Interviewer: What is the target?

Designer: It is a 4Fe-4S ferredoxin-type domain-containing protein from the TACK group of archaea, possibly just one domain of it. The structures here are models, and every effect on binding is an estimate that no experiment has tested.

Interviewer: The target sequence is MGYKIHFFKELCDGCKVCERVCSTAHNSLVPKIKIVGELENFEAMVCVQCEKRSCVKVCDHGAIFIDEYSGSPIISQNLCTSCMKCVLACESSGLHFDSFKREIVVCDTCSQSFLCVLLCPNGALSKVILSKPTAATKSF

The starting binder, an 81-residue minibinder, is SKQEMIREMRELLRELRENIRLMKVVLRRARRLLAAYRQQGIEDEESHILREFHKLVIRNRREFRELYRETKRELREVLRQ

In silico complex, binder last:
Amino acid sequence: MGYKIHFFKELCDGCKVCERVCSTAHNSLVPKIKIVGELENFEAMVCVQCEKRSCVKVCDHGAIFIDEYSGSPIISQNLCTSCMKCVLACESSGLHFDSFKREIVVCDTCSQSFLCVLLCPNGALSKVILSKPTAATKSF
Amino acid sequence: SKQEMIREMRELLRELRENIRLMKVVLRRARRLLAAYRQQGIEDEESHILREFHKLVIRNRREFRELYRETKRELREVLRQ
């Protein structure tokens, strides 16, 4: 059963524990979820496994495909040129450039562990069941 | 360039230092949750995930400290040139 992250902005106080948990879990300095905003008005910049998949459509190198189980984008770093088109095209701002590793990163659900959800002290993040796949994702 | 390399090393050192410090906070929170699960006798998937995460934080913090020391030495050498 696949899950995605849901963000309850009303419960978020901007503590950024989720950012630190995520970066730590992936041995990285750049988290795959970013909290932006101030004064109790915060937004989560994280992949939401959208149906549009603009990231896949704008990639000229065939470097991005969708993992069937998680619904998360997978980026082939061998094919990726770090051109940033996918970062700019994502409507949820869920792809980020890691300037230290020189890679584009995106939430992979931590293999369905959702560590940021588990460790959020305010319950501002939850995991929700993915909708049934559309026929387009299963037609072959 | 030498100047760009120095700027990048200083930024990396700053980020490593902050992340190493914040990993202590993450460890303390993970340990509190693990203690609560053990006291309540909870042995579910979340407790297992949390135990594995705790091990991962310890390992990654050590690796970041090693990288910090290495980068600091490299920066000192570059500045002497």

Where does it sit?

Designer: Its first and second helices lie against a site that includes the target's helical residues Arg20, Val21, Thr24, Ala25, Leu115, Leu118 and Leu119, along with Asn27, Leu29 and Phe100 in loops.

Interviewer: Evaluate the first step, which changes the binder's leucine 16 to phenylalanine, phenylalanine 53 to glutamate and phenylalanine 64 to methionine.

Designer: Predicted affinity falls sharply, and the binder cannot be placed reliably. Leu16 and Phe64 originally touch the target's Leu29, while Phe53, on the second helix, rests against its Val21, Thr24, Ala25, Leu115 and Leu119. A charge in that greasy patch is the likeliest culprit, though it is not tested alone.

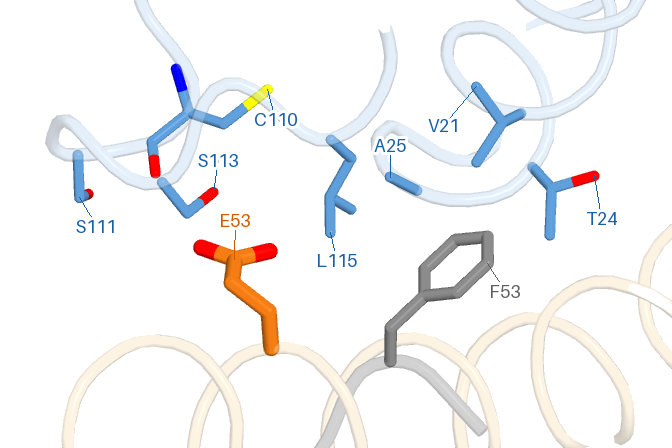
Phenylalanine 53 to glutamate near the target's Val21, Thr24, Ala25 and Leu115, with the old side chain gray, the new one orange and target residues blue. Throughout, dashed lines are the polar contacts of just the one model drawn; only those that persist from model to model count as bonds in the text.

Interviewer: What comes of glutamate 11 to aspartate, asparagine 19 to lysine and valine 26 to leucine?

Designer: Decline, predicted to be steep, with no dependable pose. In the starting design, these first-helix residues meet the target's Phe100, Arg20 and Val21. Lysine would replace Asn19's hydrogen bond to Arg20 with a like charge, which may explain much of the loss.

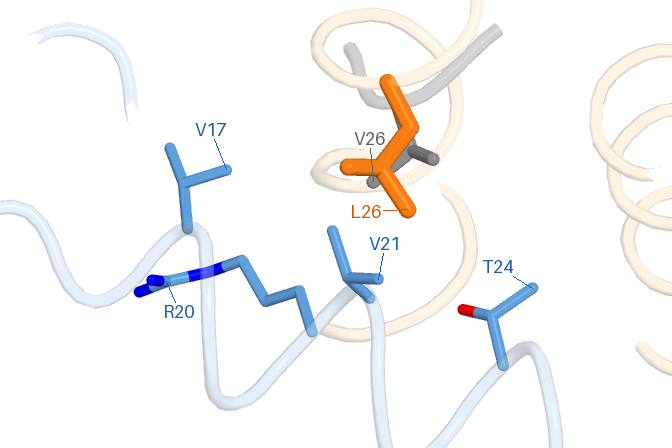
Valine 26 to leucine beside the target's Val17, Arg20, Val21 and Thr24.

Interviewer: What's the verdict on glutamate 46 to asparagine?

Designer: Favorable: stronger predicted binding, so this becomes the incumbent, the design to beat. Both side chains lean on the target's Leu118 from the second helix, so the contacts don't explain the gain. A shorter, uncharged residue may simply sit more comfortably beside leucine.

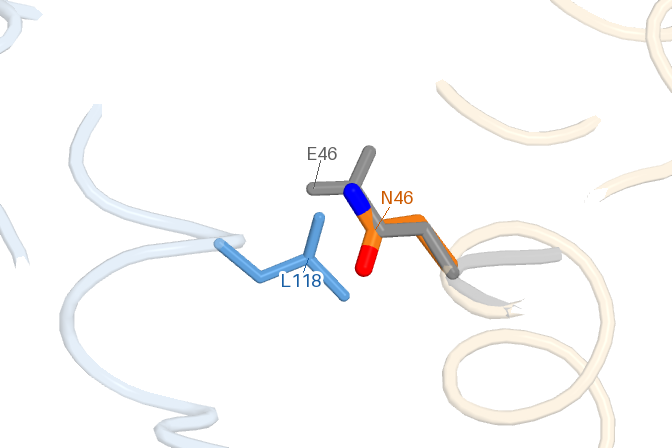
Glutamate 46 to asparagine next to the target's Leu118.

Interviewer: Does glutamate 8 to arginine improve binding, or is it a liability?

Designer: Neither; it is predicted to be neutral and is not kept. A first-helix salt bridge to the target's Arg102 becomes a pairing of like charges, so that bridge apparently contributes little.

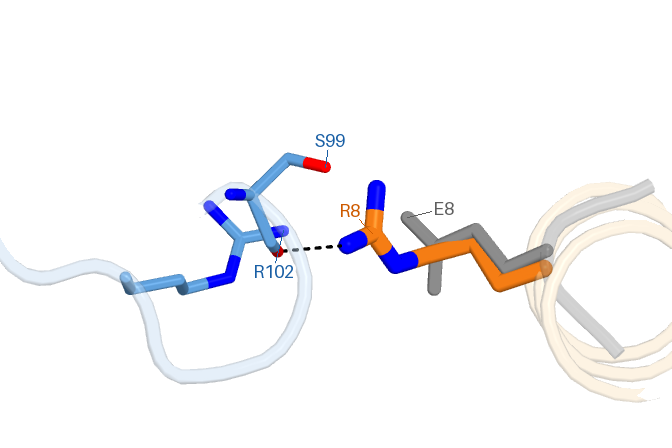
Glutamate 8 to arginine near the target's Ser99 and Arg102.

Interviewer: Evaluate glutamate 8 to phenylalanine, leucine 22 to glycine and leucine 56 to histidine.

Designer: Predicted affinity increases, and all three enter the incumbent. Phe8 trades the salt bridge for packing against the target's Phe100, while Gly22 gives up most of leucine's contact with Arg20. On the second helix, Leu56 lay against the target's Ala25, whereas His56 hydrogen-bonds to the Thr24 backbone and Asn27. The binder's Asn19 also gains a bond to Ser23. Aromatic packing and new polar pairing could both help, but the credit can't be divided.

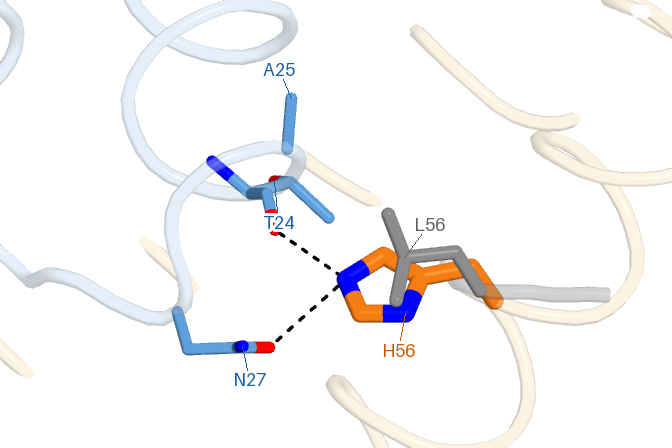
Leucine 56 to histidine by the target's Thr24, Ala25 and Asn27.

Interviewer: Give me a verdict on glutamate 15 to lysine, leucine 50 to alanine and valine 57 to arginine.

Designer: Decline. The predicted loss is large, and the placement becomes uncertain. In the incumbent, Glu15 lies on the target's Leu29 and Phe100, Leu50 covers Leu118 and Leu119, and Val57 meets Thr24. Alanine probably leaves those leucines uncovered, and arginine may be too bulky for valine's place.

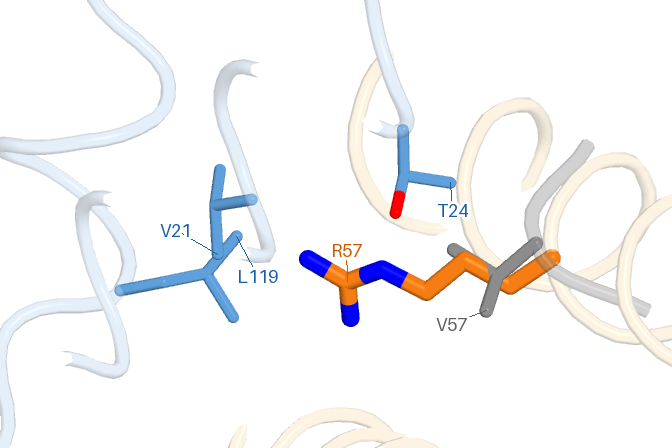
Valine 57 to arginine, laid onto the earlier design's pose, near the target's Val21, Thr24 and Leu119.

Interviewer: What's your verdict on phenylalanine 8 to leucine, glutamate 15 to aspartate and valine 25 to isoleucine?

Designer: Unfavorable: weaker modeled binding. Leu8 fails to hold the target's Phe100, the shorter Asp15 no longer reaches Leu29, and Ile25 loses valine's faint touch on Val17. The binder's Asn19 also drops its bonds to Arg20 and Ser23. The first helix seems to loosen its grip.

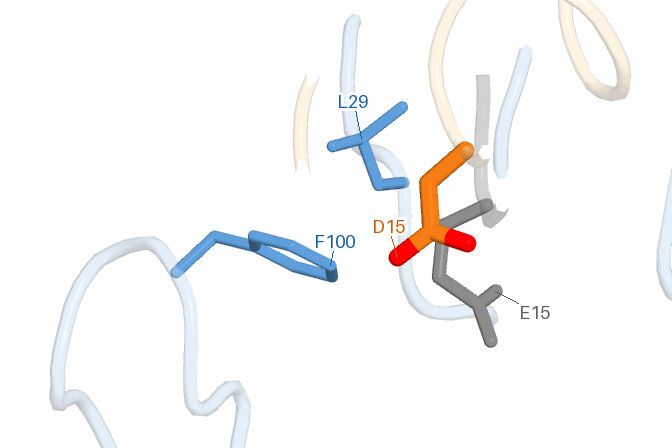
Glutamate 15 to aspartate beside the target's Leu29 and Phe100.

Interviewer: Do glutamate 15 to methionine, valine 26 to phenylalanine and asparagine 60 to glutamine help or hurt?

Designer: Neither, in the prediction, so the incumbent stands. Met15 keeps contact with the target's Leu29 and Phe100, suggesting that a negative charge is dispensable there. Phe26 adds Thr24 to its partners, but Gln60 loses the hydrogen bond to Asn27, and the binder's Leu33 leaves Leu119. Gains and losses may cancel.

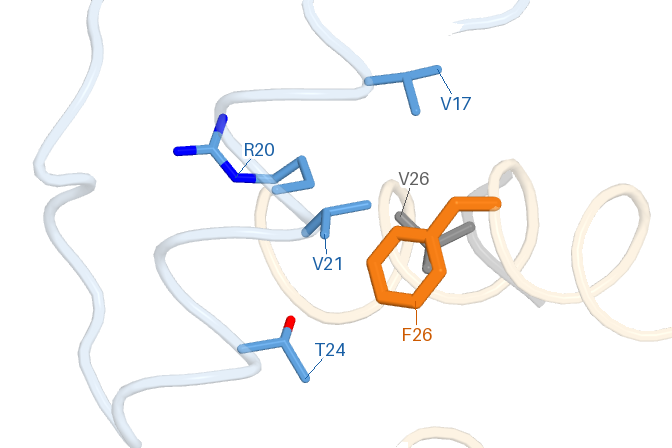
Valine 26 to phenylalanine near the target's Val17, Arg20, Val21 and Thr24.

Interviewer: Evaluate methionine 5 to arginine.

Designer: There is no discernible effect on predicted affinity, and it is set aside. Neither side chain makes lasting contact with the target from this spot early in the first helix.

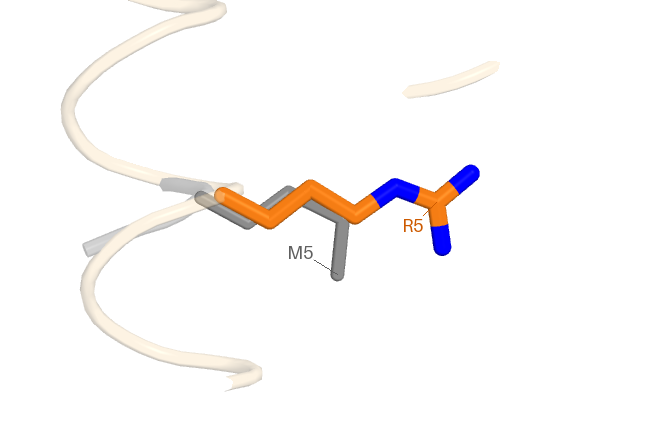
Methionine 5 to arginine, with no target residue close enough to draw.

Interviewer: How would you sum up glycine 22 to tryptophan, valine 57 to threonine and phenylalanine 64 to tyrosine?

Designer: A predicted decline. Trp22 rests on the target's Arg20, Thr57 still meets Thr24, and Tyr64 keeps Leu29 while bonding to the Ser28 backbone. Elsewhere, the binder's Asn19 loses its bond to Ser23 and Asn60 its packing on Thr24. The added contacts may come at the expense of the surrounding fit.

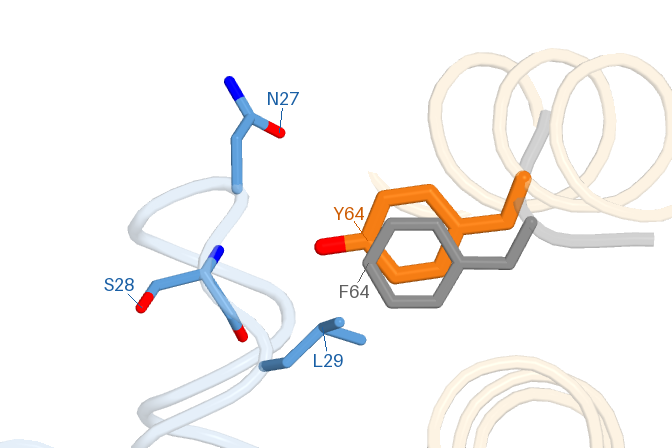
Phenylalanine 64 to tyrosine by the target's Asn27, Ser28 and Leu29.

Interviewer: And the verdict on alanine 35 to arginine?

Designer: Indifferent: no real change is predicted, so alanine stays. This first-helix position has no stable target partner before or after, which probably leaves room for a long, charged side chain.

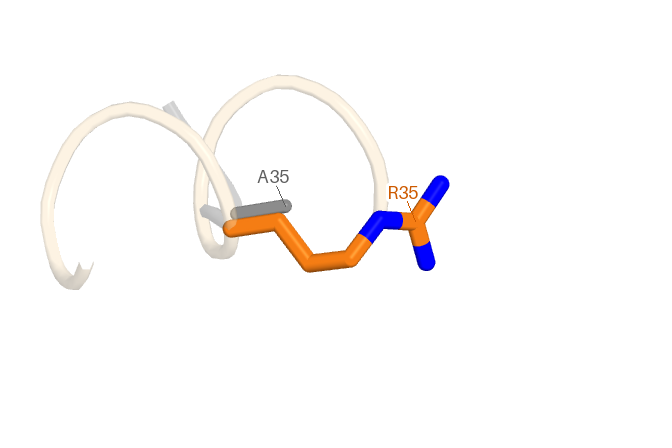
Alanine 35 to arginine, with no target residue near enough to show.

Interviewer: Are leucine 16 to tyrosine, glycine 22 to tyrosine and leucine 33 to aspartate an improvement or a liability?

Designer: A serious liability for predicted binding. Tyr16 retains the target's Leu29 and Tyr22 reaches Arg20, but Asp33 only grazes Leu119, which leucine covered. Along the same helix, Asn19 and Val26 lose their interactions with the target's Arg20, and Met23 leaves Thr24. The bulky rings may displace the helix, and aspartate is a poor partner for leucine.

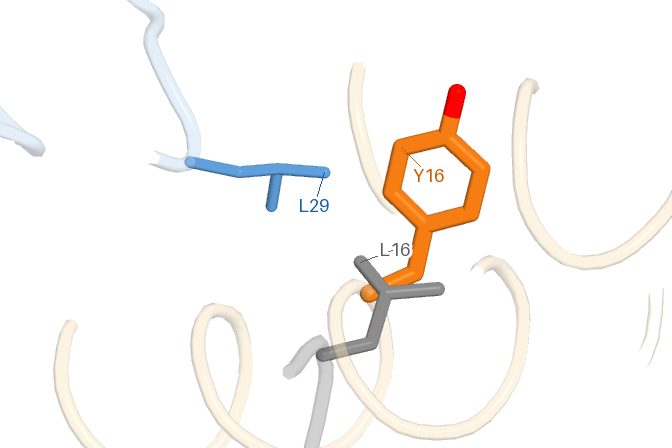
Leucine 16 to tyrosine against the target's Leu29.

Interviewer: Evaluate leucine 12 to valine.

Designer: Computed affinity is essentially unchanged, and the incumbent remains. The smaller side chain still reaches the target's Phe100. The binder's Asn19 loses its hydrogen bond to Arg20, apparently at little cost.

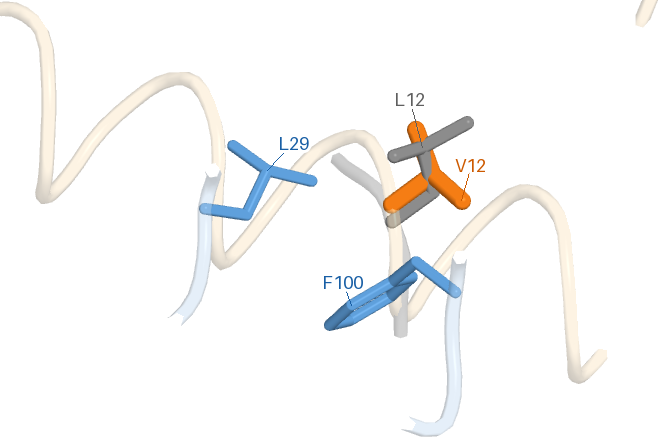
Leucine 12 to valine near the target's Leu29 and Phe100.

Interviewer: A verdict on methionine 23 to lysine, alanine 30 to valine and isoleucine 49 to leucine?

Designer: Improvement, as predicted, and the incumbent takes all three. On the first helix, Lys23 hydrogen-bonds to the target's Thr24, where methionine only packed, and Val30 settles onto Leu119, which alanine hardly reached. On the second, Leu49 keeps Ser113 and adds Leu115. Together they plausibly fill out the hydrophobic patch and satisfy a polar neighbor.

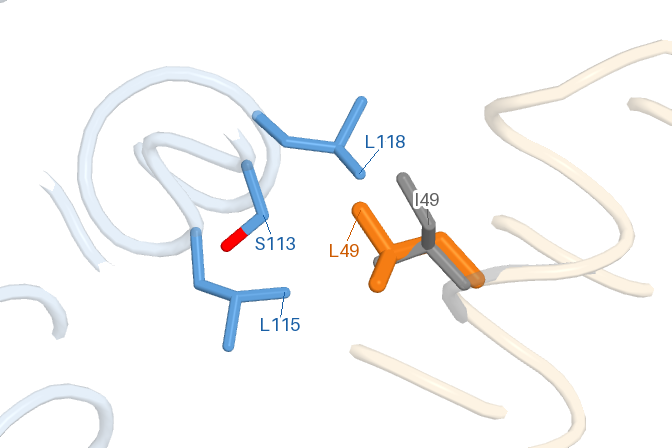
Isoleucine 49 to leucine beside the target's Ser113, Leu115 and Leu118.

Interviewer: What's the verdict on leucine 33 to tyrosine, phenylalanine 53 to tyrosine and asparagine 60 to aspartate?

Designer: Unfavorable: much weaker predicted binding, without a trustworthy pose. Leu33 now sits on the target's Leu118, where a ring may crowd it. Tyr53 would push a hydroxyl into the patch around Val21 and Leu115, and Asp60 would put a charge where asparagine bonds to Asn27. Any of these could contribute.

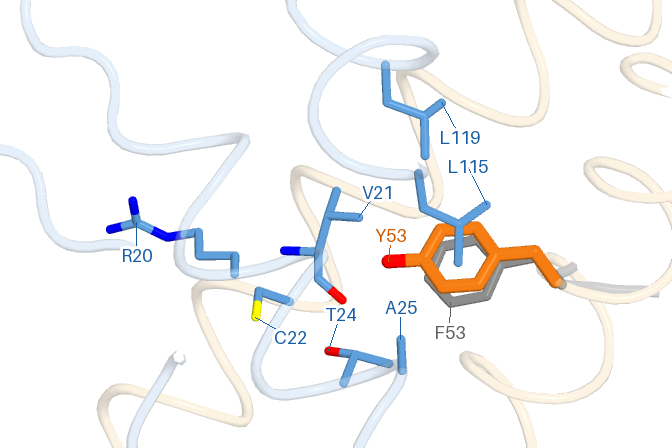
Phenylalanine 53 to tyrosine, laid onto the earlier design's pose, among the target's Val21, Thr24, Ala25, Leu115 and Leu119.

Interviewer: Do phenylalanine 8 to leucine, leucine 50 to glutamine and phenylalanine 53 to histidine improve binding, or are they a liability?

Designer: They are a major predicted liability, leaving the binder's position unresolved. The ring that meets the target's Phe100 is gone, and both residues at 50 and 53 turn polar over its Leu115, Leu118 and Leu119. Burying polar groups there is probably costly.

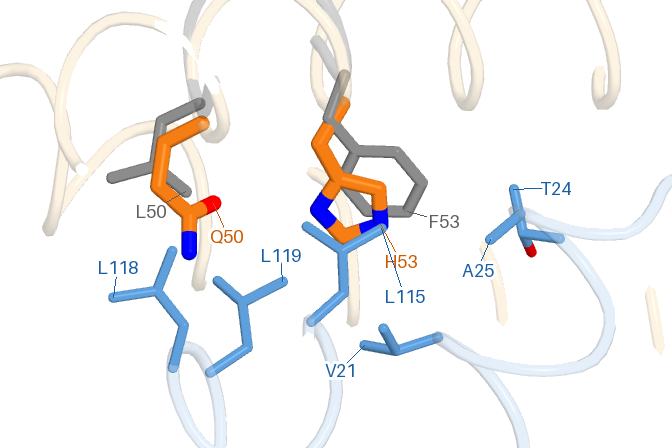
Phenylalanine 53 to histidine and leucine 50 to glutamine, laid onto the earlier design's pose, near the target's Val21, Leu115, Leu118 and Leu119.

Interviewer: Which design comes out best?

Designer: The incumbent carrying Phe8, Gly22, Lys23, Val30, Asn46, Leu49 and His56. It is predicted to bind far better than the start, with a confidently modeled interface. Its sequence is SKQEMIRFMRELLRELRENIRGKKVVLRRVRRLLAAYRQQGIEDENSHLLREFHKHVIRNRREFRELYRETKRELREVLRQ

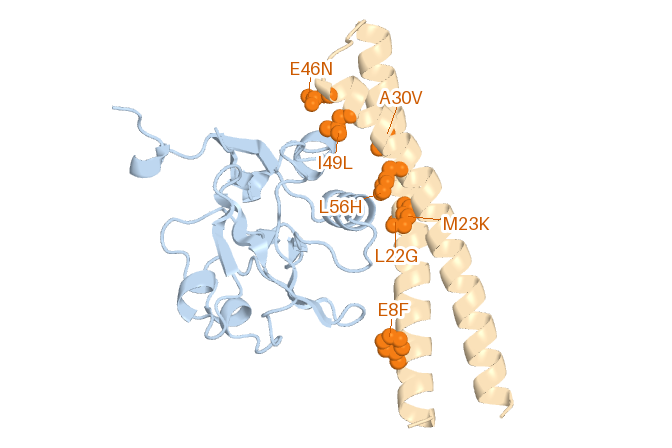
The final complex, with the target pale blue, the binder pale orange and side chains that differ from the start as orange spheres.

Interviewer: So what does this target want from a binder?

Designer: The predictions favor hydrophobic cover for the target's Val21, Leu115, Leu118 and Leu119, supplied by the binder's Phe53 and Leu50 with Val26, Val30, Leu33 and Leu49 around them. Asparagine beats glutamate at binder position 46, the only gain traced to a single replacement. Around the target's Ser23, Thr24 and Asn27, they favor hydrogen-bonding partners: Asn19, Lys23, His56 and Asn60. Its Leu29 and Phe100 suit packing from the binder's Phe8, Leu12, Leu16, Phe64 and a long side chain at 15.

They argue against more polar residues at binder positions 33, 50 and 53, shrinking Leu50 or Phe8, large rings at 16 and 22, and positive charge at 15, 19 or 57. Those warnings all come from combined replacements, so each is an inference.